# Fitting a nanobody to an acidic, aromatic surface

How can a binder grip exposed aromatic rings when charged side chains lie all around them? Rings favor nonpolar cover, but covering a charge costs it its water unless a polar partner takes over. This is the problem posed by a largely acidic patch of strands, loops and helix on a DUF2653 family protein from Ammoniphilus.

Target sequence: MKLIKDYSNAYDLASEIAEELAVQFNCQRPVEFDYDRFEKPGDIRFTFVLDGMEIETYYSSLVERYNTVVQFVHSFKQATS

Starting nanobody: QVQLVESGGGLVQAGGSLRLSCVVSGSFSRFIGTGWYRQAPGKQRELVAAIAHLGRTNYVDSVKGRFTISKDNAKKTVYLQMNSLKPEDTADYFCNLEAYDGGVLEVWGQGTQVTVSS

Modelled complex:
Amino acid sequence: MKLIKDYSNAYDLASEIAEELAVQFNCQRPVEFDYDRFEKPGDIRFTFVLDGMEIETYYSSLVERYNTVVQFVHSFKQATS
Amino acid sequence: QVQLVESGGGLVQAGGSLRLSCVVSGSFSRFIGTGWYRQAPGKQRELVAAIAHLGRTNYVDSVKGRFTISKDNAKKTVYLQMNSLKPEDTADYFCNLEAYDGGVLEVWGQGTQVTVSS
């Protein structure tokens, strides 16, 4: 299972998170995403759109708190169920 | 390949306005984001304004309320409306594109000079 810190770019990481979110939340449409480095220089802000709800997280938070995308998404789902 | 061409720079008096344009040519699988950067002599290039795929915009504090970034997808053009210009806005302005096409790519234009006189 691939570690969050081992993704080579932000797009691939965000894409994997969006795919796992769609699976875990049974989304009818693909989860849209963006990312940028403007709010916190030296970090990456990720934004996902999930059935009209906006989810925001940072690369630094992801690598600090989780090992894998699946672990993050399961933790997020538990917190919002 | 993907190319960016900036235009709209020039000499303007303080308090004036300019509109920069960045025309994108070529193709890529997915737009990620685009922005305007500036570089004054002897300084590092700094972000001025950016707009992302989902429409989120960001500005450096020194231009908030004065500059507006926008895009026209049909014309493949990114704009920077610059109002209430100040001498400290004098710089070479560069358009940047981040896109996905089998991998992440970043493209820069060659720049357009903005000079604001007092």

All structures and binding effects here come from computation, not measurement. Numbering is sequential along each chain, with no antibody scheme applied.

In the starting model, the nanobody's CDR1 and CDR3 loops meet the target's Tyr11 and Tyr35, while CDR2 lies along target residues 32 to 34 and reaches Phe38. Each mutant is compared with the incumbent, the best design so far. Mutations always refer to the binder.

## His53 to Arg, Arg56 to Glu, Tyr100 to Ile

What follows from two charge changes in CDR2 and a lost ring in CDR3?

Prediction: The mutant underperforms in silico, and no reliable pose emerges. In the incumbent, Arg56 forms a salt bridge with the target's Glu54, so glutamate may replace attraction with repulsion. Tyr100's packing on target Tyr11 and the backbone hydrogen bond from His53 to target Asp34 are also at stake.

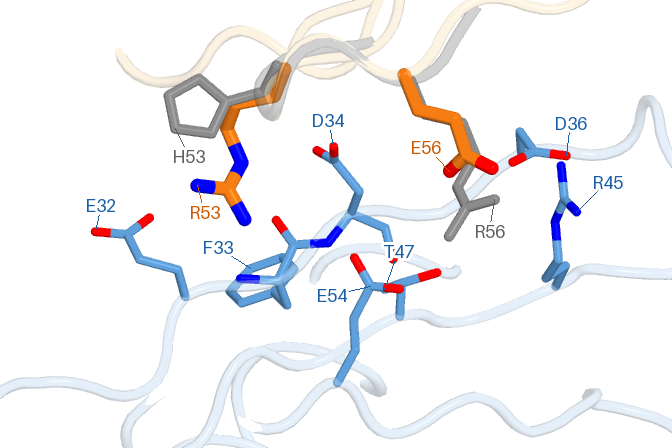
Arg56 to Glu and His53 to Arg on the incumbent's pose near target Asp34, Arg45 and Glu54, with old side chains gray, new ones orange and target residues blue. Here and below, any dashes link polar atoms that lie close in one sampled model; only those that persist from model to model count as bonds in the text.

## Ile32 to Leu

Are these isomers interchangeable in CDR1?

Prediction: The swap is expected to hurt, and the binder's placement becomes uncertain. Ile32 rests against the target's Tyr11 and Tyr35. Leucine is just as greasy but branches farther from the backbone, which suggests that shape matters here.

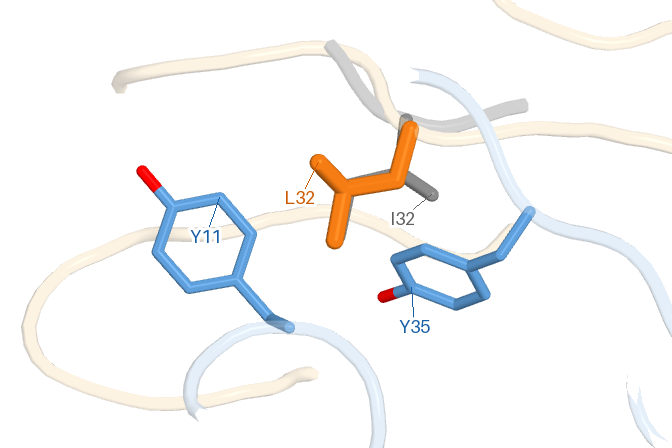
Ile32 to Leu beside target Tyr11 and Tyr35.

## Arg30 to Lys, His53 to Tyr, Asn58 to Gly

How does a conservative CDR1 change combine with one larger and one smaller CDR2 residue?

Prediction: This is a predicted gain, and the mutant becomes the incumbent. Lys30 keeps arginine's contacts with target Tyr11 and Phe33. Tyr53 retains the backbone bond to target Asp34 and adds packing and a hydrogen bond to target Glu32. Gly58 gives up a hydrogen bond to target Arg45 and most contact with Phe38. No single mutation can claim the credit.

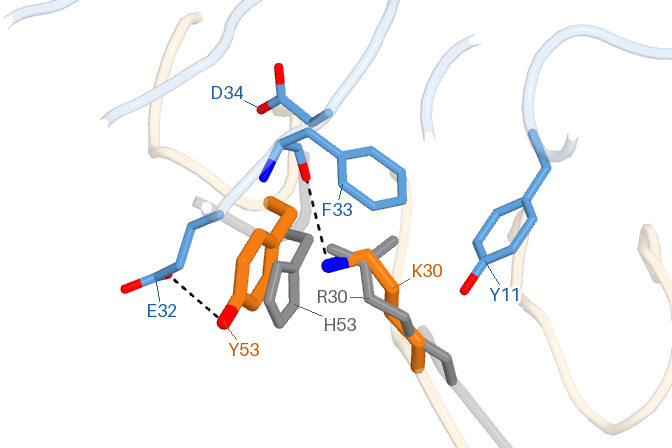
Arg30 to Lys and His53 to Tyr with target Tyr11, Glu32, Phe33 and Asp34.

## Ala50 to Gly, Leu54 to Val, Gly55 to Arg

What if CDR2 is trimmed twice and given an arginine?

Prediction: The effect is strongly negative, with no dependable pose. Ala50 touches target Phe38, and Leu54 spreads over target Phe33, Asp34, Thr47 and Val49, so shortening them probably sacrifices packing. Gly55 only grazes the target, but its flexibility may serve the loop.

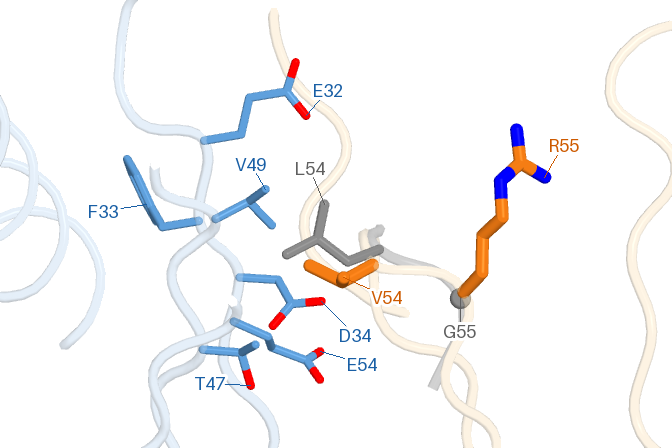
Leu54 to Val and Gly55 to Arg near target Phe33, Asp34, Thr47 and Val49.

## Leu54 to Phe

How does an aromatic ring fare at this CDR2 position?

Prediction: It is expected to help, and Phe54 is carried forward. It keeps leucine's contacts, including the backbone bond to target Asp34, and also reaches target Glu32. A broad, flat ring plausibly covers these strands better. Elsewhere, binder Arg56 gains a salt bridge to target Asp36, while binder Glu98 loses its hydrogen bond to target Tyr35.

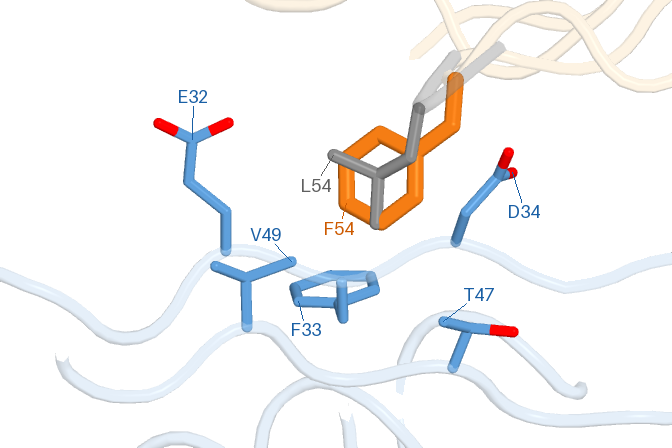
Leu54 to Phe among target Glu32, Phe33, Asp34, Thr47 and Val49.

## Ala52 to Asn, Phe54 to Asn, Glu98 to Met

What comes of a more polar CDR2 and a less polar CDR3?

Prediction: A large loss is predicted, and the pose is unresolved. Asparagine probably cannot replace Phe54's broad packing, and it may fit poorly where Ala52 meets target Phe38. Glu98 only brushes target Tyr35, so it has little direct contact to lose.

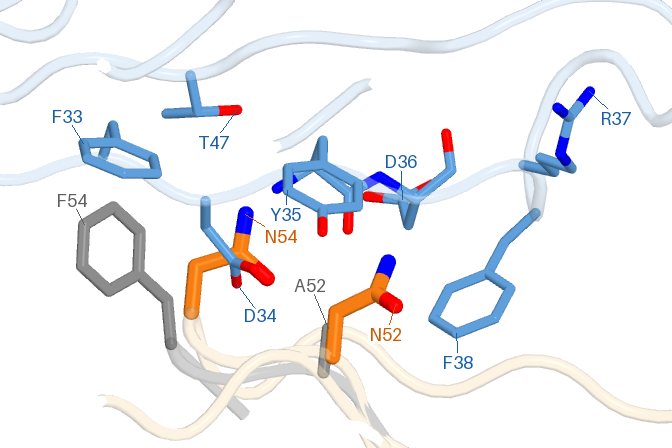
Phe54 to Asn and Ala52 to Asn on the incumbent's pose near target Phe33, Asp34 and Phe38.

## Lys30 to Leu, Ala50 to Val

What does extra hydrophobicity in CDR1 and CDR2 do?

Prediction: The pair is predicted to be severely damaging, leaving no trustworthy pose. Lys30 lies against target Tyr11 and Ala50 against target Phe38. Valine may crowd a snug spot, or leucine may lack lysine's reach and charge.

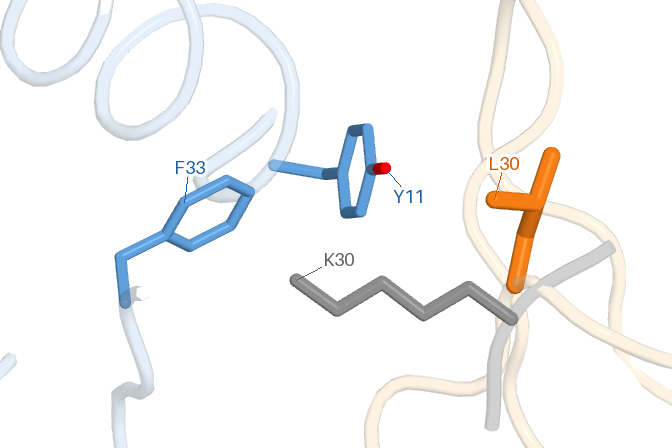
Lys30 to Leu on the incumbent's pose beside target Tyr11 and Phe33.

## Ile32 to Tyr, Ala52 to Asn, Phe54 to Arg

How does the site receive a new CDR1 ring with an amide and a cation in CDR2?

Prediction: The mutant underperforms badly in silico and cannot be placed with confidence. Arginine might seem suited to an acidic target, but Phe54's partners include nonpolar Phe33 and Val49. Tyrosine may also be too bulky where Ile32 meets the two target tyrosines, and Asn52 remains another suspect.

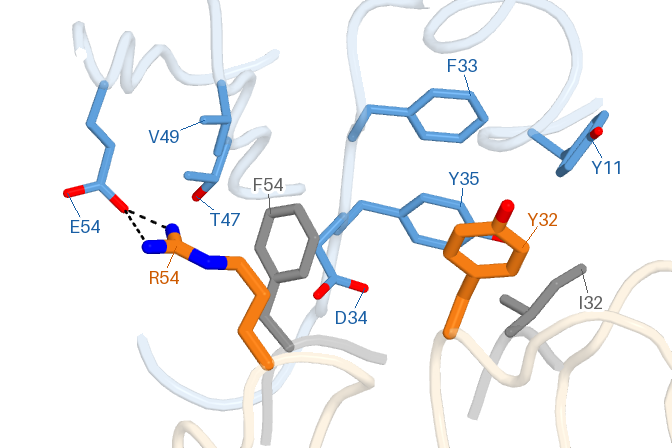
Phe54 to Arg and Ile32 to Tyr with target Tyr11, Phe33, Tyr35 and Val49.

## Ala52 to Thr, Gly58 to Ile

What happens when two small CDR2 residues become branched?

Prediction: The combination is predicted to be advantageous and becomes the incumbent. Thr52 trades alanine's contact with target Phe38 for a hydrogen bond to Asp34 and packing on Asp36. Ile58 now leans on Phe38, as does the binder's framework Leu47, and binder Glu98 forms a salt bridge with target Arg37. Together these seem to outweigh losses such as binder Arg56's bridge to Asp36.

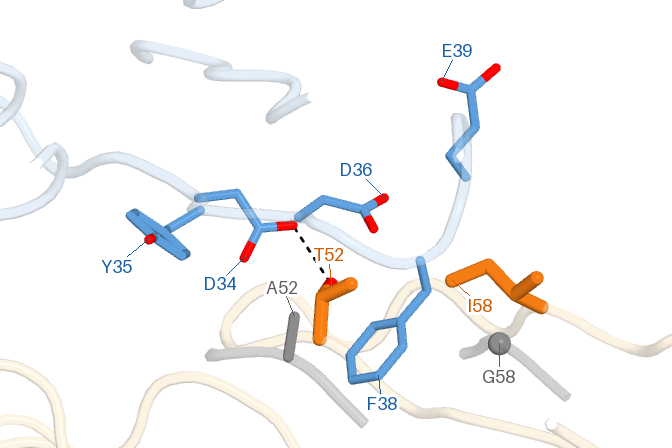
Ala52 to Thr and Gly58 to Ile near target Asp34, Asp36 and Phe38.

## Phe54 to Thr, Ile58 to Val

What is the effect of two shorter CDR2 side chains?

Prediction: They are expected to hurt greatly, and no clear pose is found. Valine removes just one carbon from the residue touching target Phe38. Threonine removes Phe54's whole ring from the target strands, making it the likelier cause.

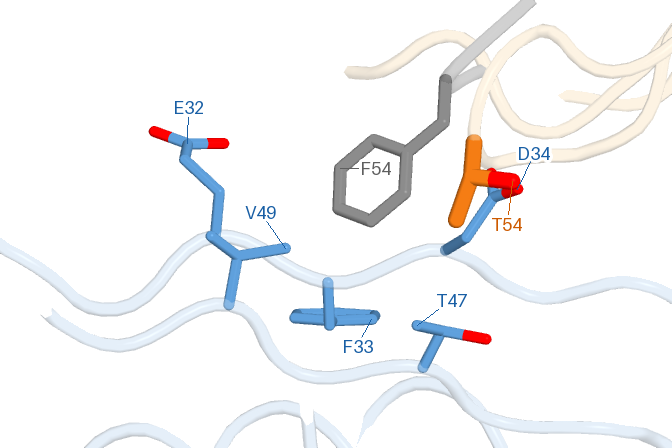
Phe54 to Thr on the incumbent's pose with target Phe33, Asp34, Thr47 and Val49.

## Phe54 to Leu, Ile58 to Glu

How does leucine's return combine with an acid in CDR2?

Prediction: The result is a large predicted loss, although a pose persists. Leu54 keeps most of the ring's contacts but misses target Glu32. Glu58 still touches target Phe38, while binder Leu47 no longer does. A carboxylate near the target's Asp36 and Glu39 may add repulsion to the thinner packing.

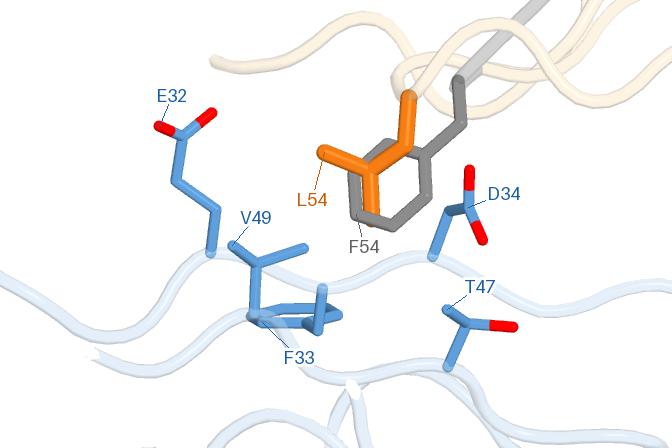
Phe54 to Leu among target Glu32, Phe33, Asp34, Thr47 and Val49.

## Tyr53 to His, Ile58 to Arg, Tyr100 to Trp

What if CDR2 gains a cation while both CDR2 and CDR3 exchange a tyrosine for another ring?

Prediction: The effect is heavily negative. Arg58 keeps contact with target Phe38 and forms a salt bridge with Asp36, but sits near the like charge of target Arg45. His53 loses the hydrogen bond to target Glu32. Trp100 still packs on target Tyr11 and Asp12 but loses tyrosine's hydrogen bond to Asp12. A new salt bridge does not guarantee a net gain.

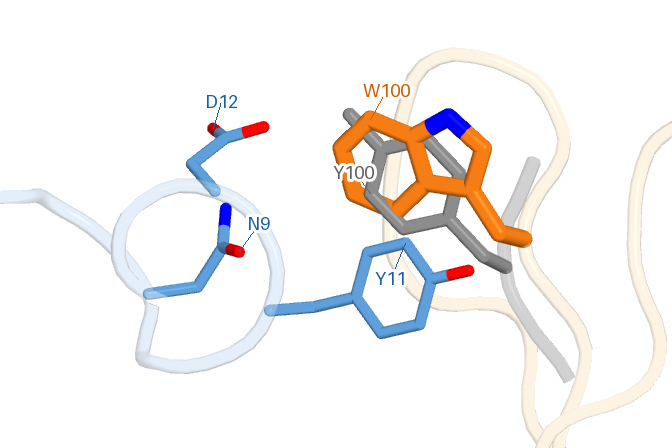
Tyr100 to Trp beside target Asn9, Tyr11 and Asp12.

## Ile51 to Met, Ile58 to Thr, Gly103 to Leu

How do two CDR2 swaps combine with added bulk in CDR3?

Prediction: The mutant outperforms in silico and takes over as incumbent. Thr58 keeps the contact with target Phe38, and binder Thr52 adds packing on target Asp34. Met51 and Leu103 make no lasting target contact, where their predecessors made very little. These small shifts do not clearly explain the gain.

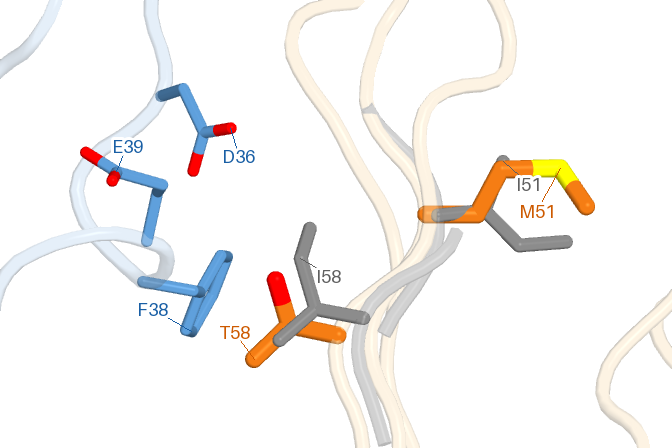
Ile58 to Thr and Ile51 to Met with target Asp36, Phe38 and Glu39.

## Ile32 to Phe, Tyr53 to Phe, Phe54 to Tyr

What follows from adding a ring to CDR1 and moving a hydroxyl along CDR2?

Prediction: The set is predicted to be highly damaging, and the pose is in doubt. Phe32 may crowd target Tyr11 and Tyr35. Phe53 lacks the hydroxyl for bonding to target Glu32, while Tyr54 brings one to a partly nonpolar patch.

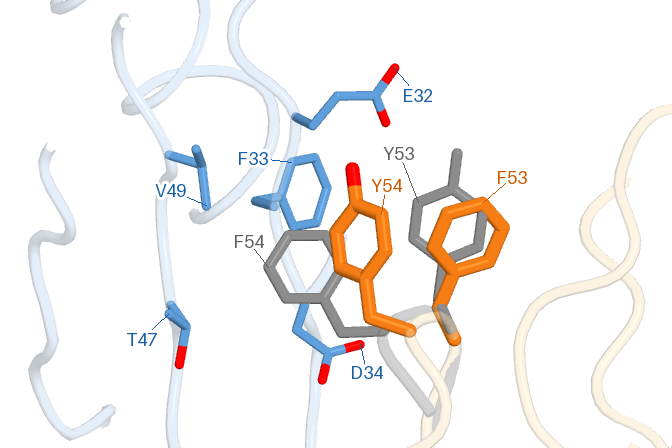
Phe54 to Tyr and Tyr53 to Phe on the incumbent's pose near target Glu32, Phe33 and Val49.

## Tyr53 to Ala

How much does this CDR2 ring contribute?

Prediction: Its removal is predicted to be tolerated, with essentially no change, so the incumbent keeps Tyr53. Alanine loses the packing and hydrogen bond to target Glu32 but preserves the backbone bond to target Asp34. The Glu32 contact therefore seems dispensable, perhaps because water serves that carboxylate equally well.

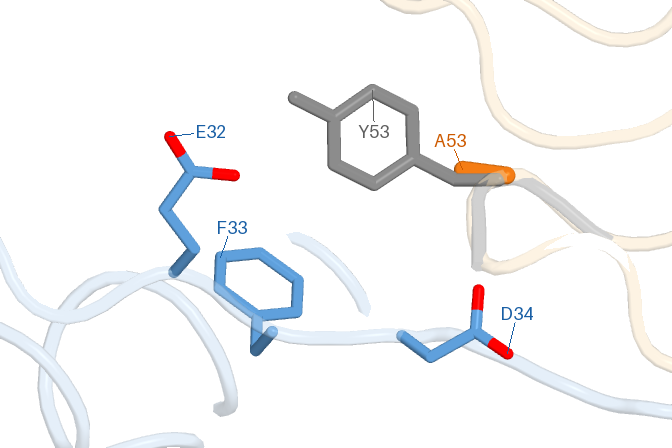
Tyr53 to Ala beside target Glu32, Phe33 and Asp34.

## Phe54 to Leu, Thr58 to Glu, Tyr100 to Trp

What do leucine and glutamate in CDR2 do alongside a larger CDR3 ring?

Prediction: A steep loss is predicted, with no settled pose. Leucine probably covers less of the target strands, glutamate brings charge beside target Phe38, and tryptophan lacks the hydroxyl that bonds to target Asp12. Their shares cannot be separated.

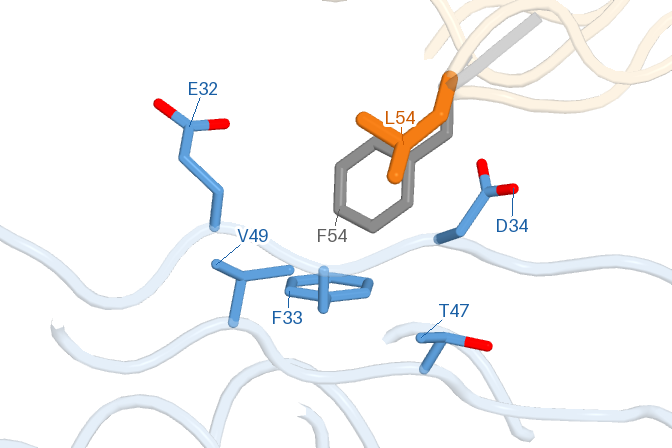
Phe54 to Leu on the incumbent's pose with target Glu32, Phe33, Thr47 and Val49.

## Tyr53 to Asn, Phe54 to Val, Thr58 to Trp

What if aromatic bulk moves from the middle of CDR2 to its end?

Prediction: The mutant falls far behind in silico and lacks a credible pose. Since Tyr53's ring appears dispensable, suspicion falls on valine's short reach across the target strands, or on tryptophan crowding target Phe38.

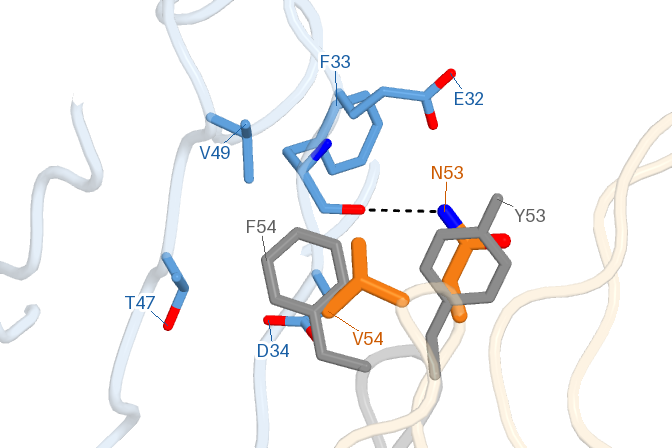
Phe54 to Val and Tyr53 to Asn near target Glu32, Phe33, Asp34 and Val49.

## Ala50 to Leu, Phe54 to Ile, Glu98 to Tyr

How do two aliphatic residues in CDR2 and a tyrosine in CDR3 fare?

Prediction: They are expected to hurt substantially, and the binding mode is left undefined. Leu50 may be too large beside target Phe38, Ile54 offers less surface than the ring, and Tyr98 cannot keep glutamate's salt bridge with target Arg37.

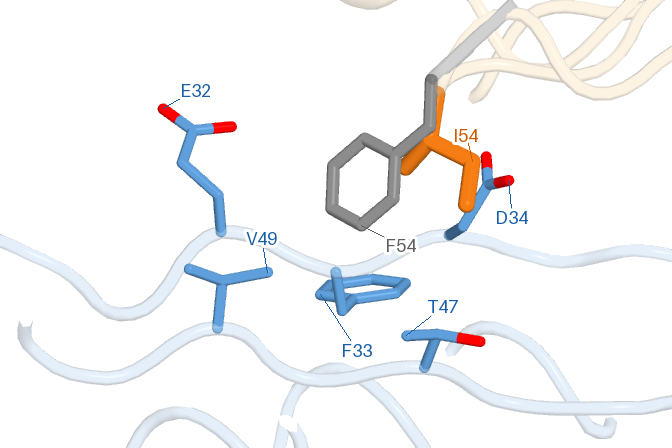
Phe54 to Ile on the incumbent's pose among target Phe33, Asp34, Thr47 and Val49.

## The resulting design

The best design overall carries Lys30, Met51, Thr52, Tyr53, Phe54, Thr58 and Leu103. It far outperforms the start in silico, and its interface is modelled with confidence.

Final sequence: QVQLVESGGGLVQAGGSLRLSCVVSGSFSKFIGTGWYRQAPGKQRELVAAMTYFGRTTYVDSVKGRFTISKDNAKKTVYLQMNSLKPEDTADYFCNLEAYDGLVLEVWGQGTQVTVSS

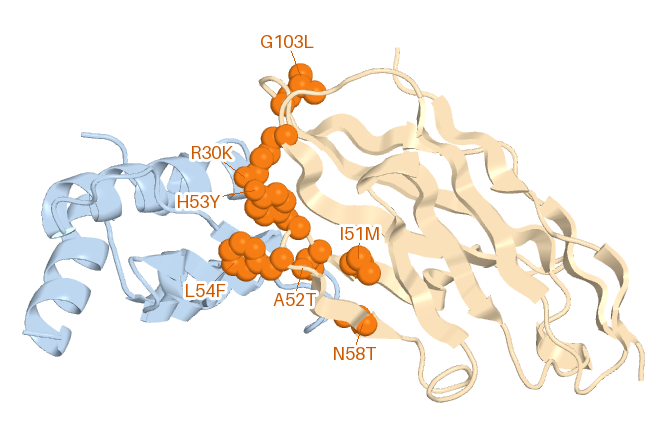
The whole final complex, with the target pale blue, the binder pale orange and side chains that differ from the start as orange spheres.

## What this target asks of a binder

The predictions favor phenylalanine at binder position 54, covering target Glu32, Phe33, Asp34, Thr47 and Val49, and isoleucine at binder position 32, against target Tyr11 and Tyr35. Single mutations support both choices. The target's Asp34 takes hydrogen bonds from the binder backbone at 53 and 54 and from Thr52, while the side chain at 53 can be as small as alanine.

Around target Phe38, the favored design uses uncharged residues of modest size: Leu47, Ala50 and Thr58. Its polar pairings join binder Arg56 to target Glu54 and Glu56, binder Glu98 and Glu106 to target Arg37, and binder Tyr100 to target Asp12, with that tyrosine's ring resting on Tyr11.

The predictions argue against smaller or more polar residues at binder position 54, leucine or rings at 32, resizing Ala50, and charge or great bulk at 58. Most of these warnings come from combined mutations, so they are less certain than the preferences for Phe54 and Ile32 over leucine.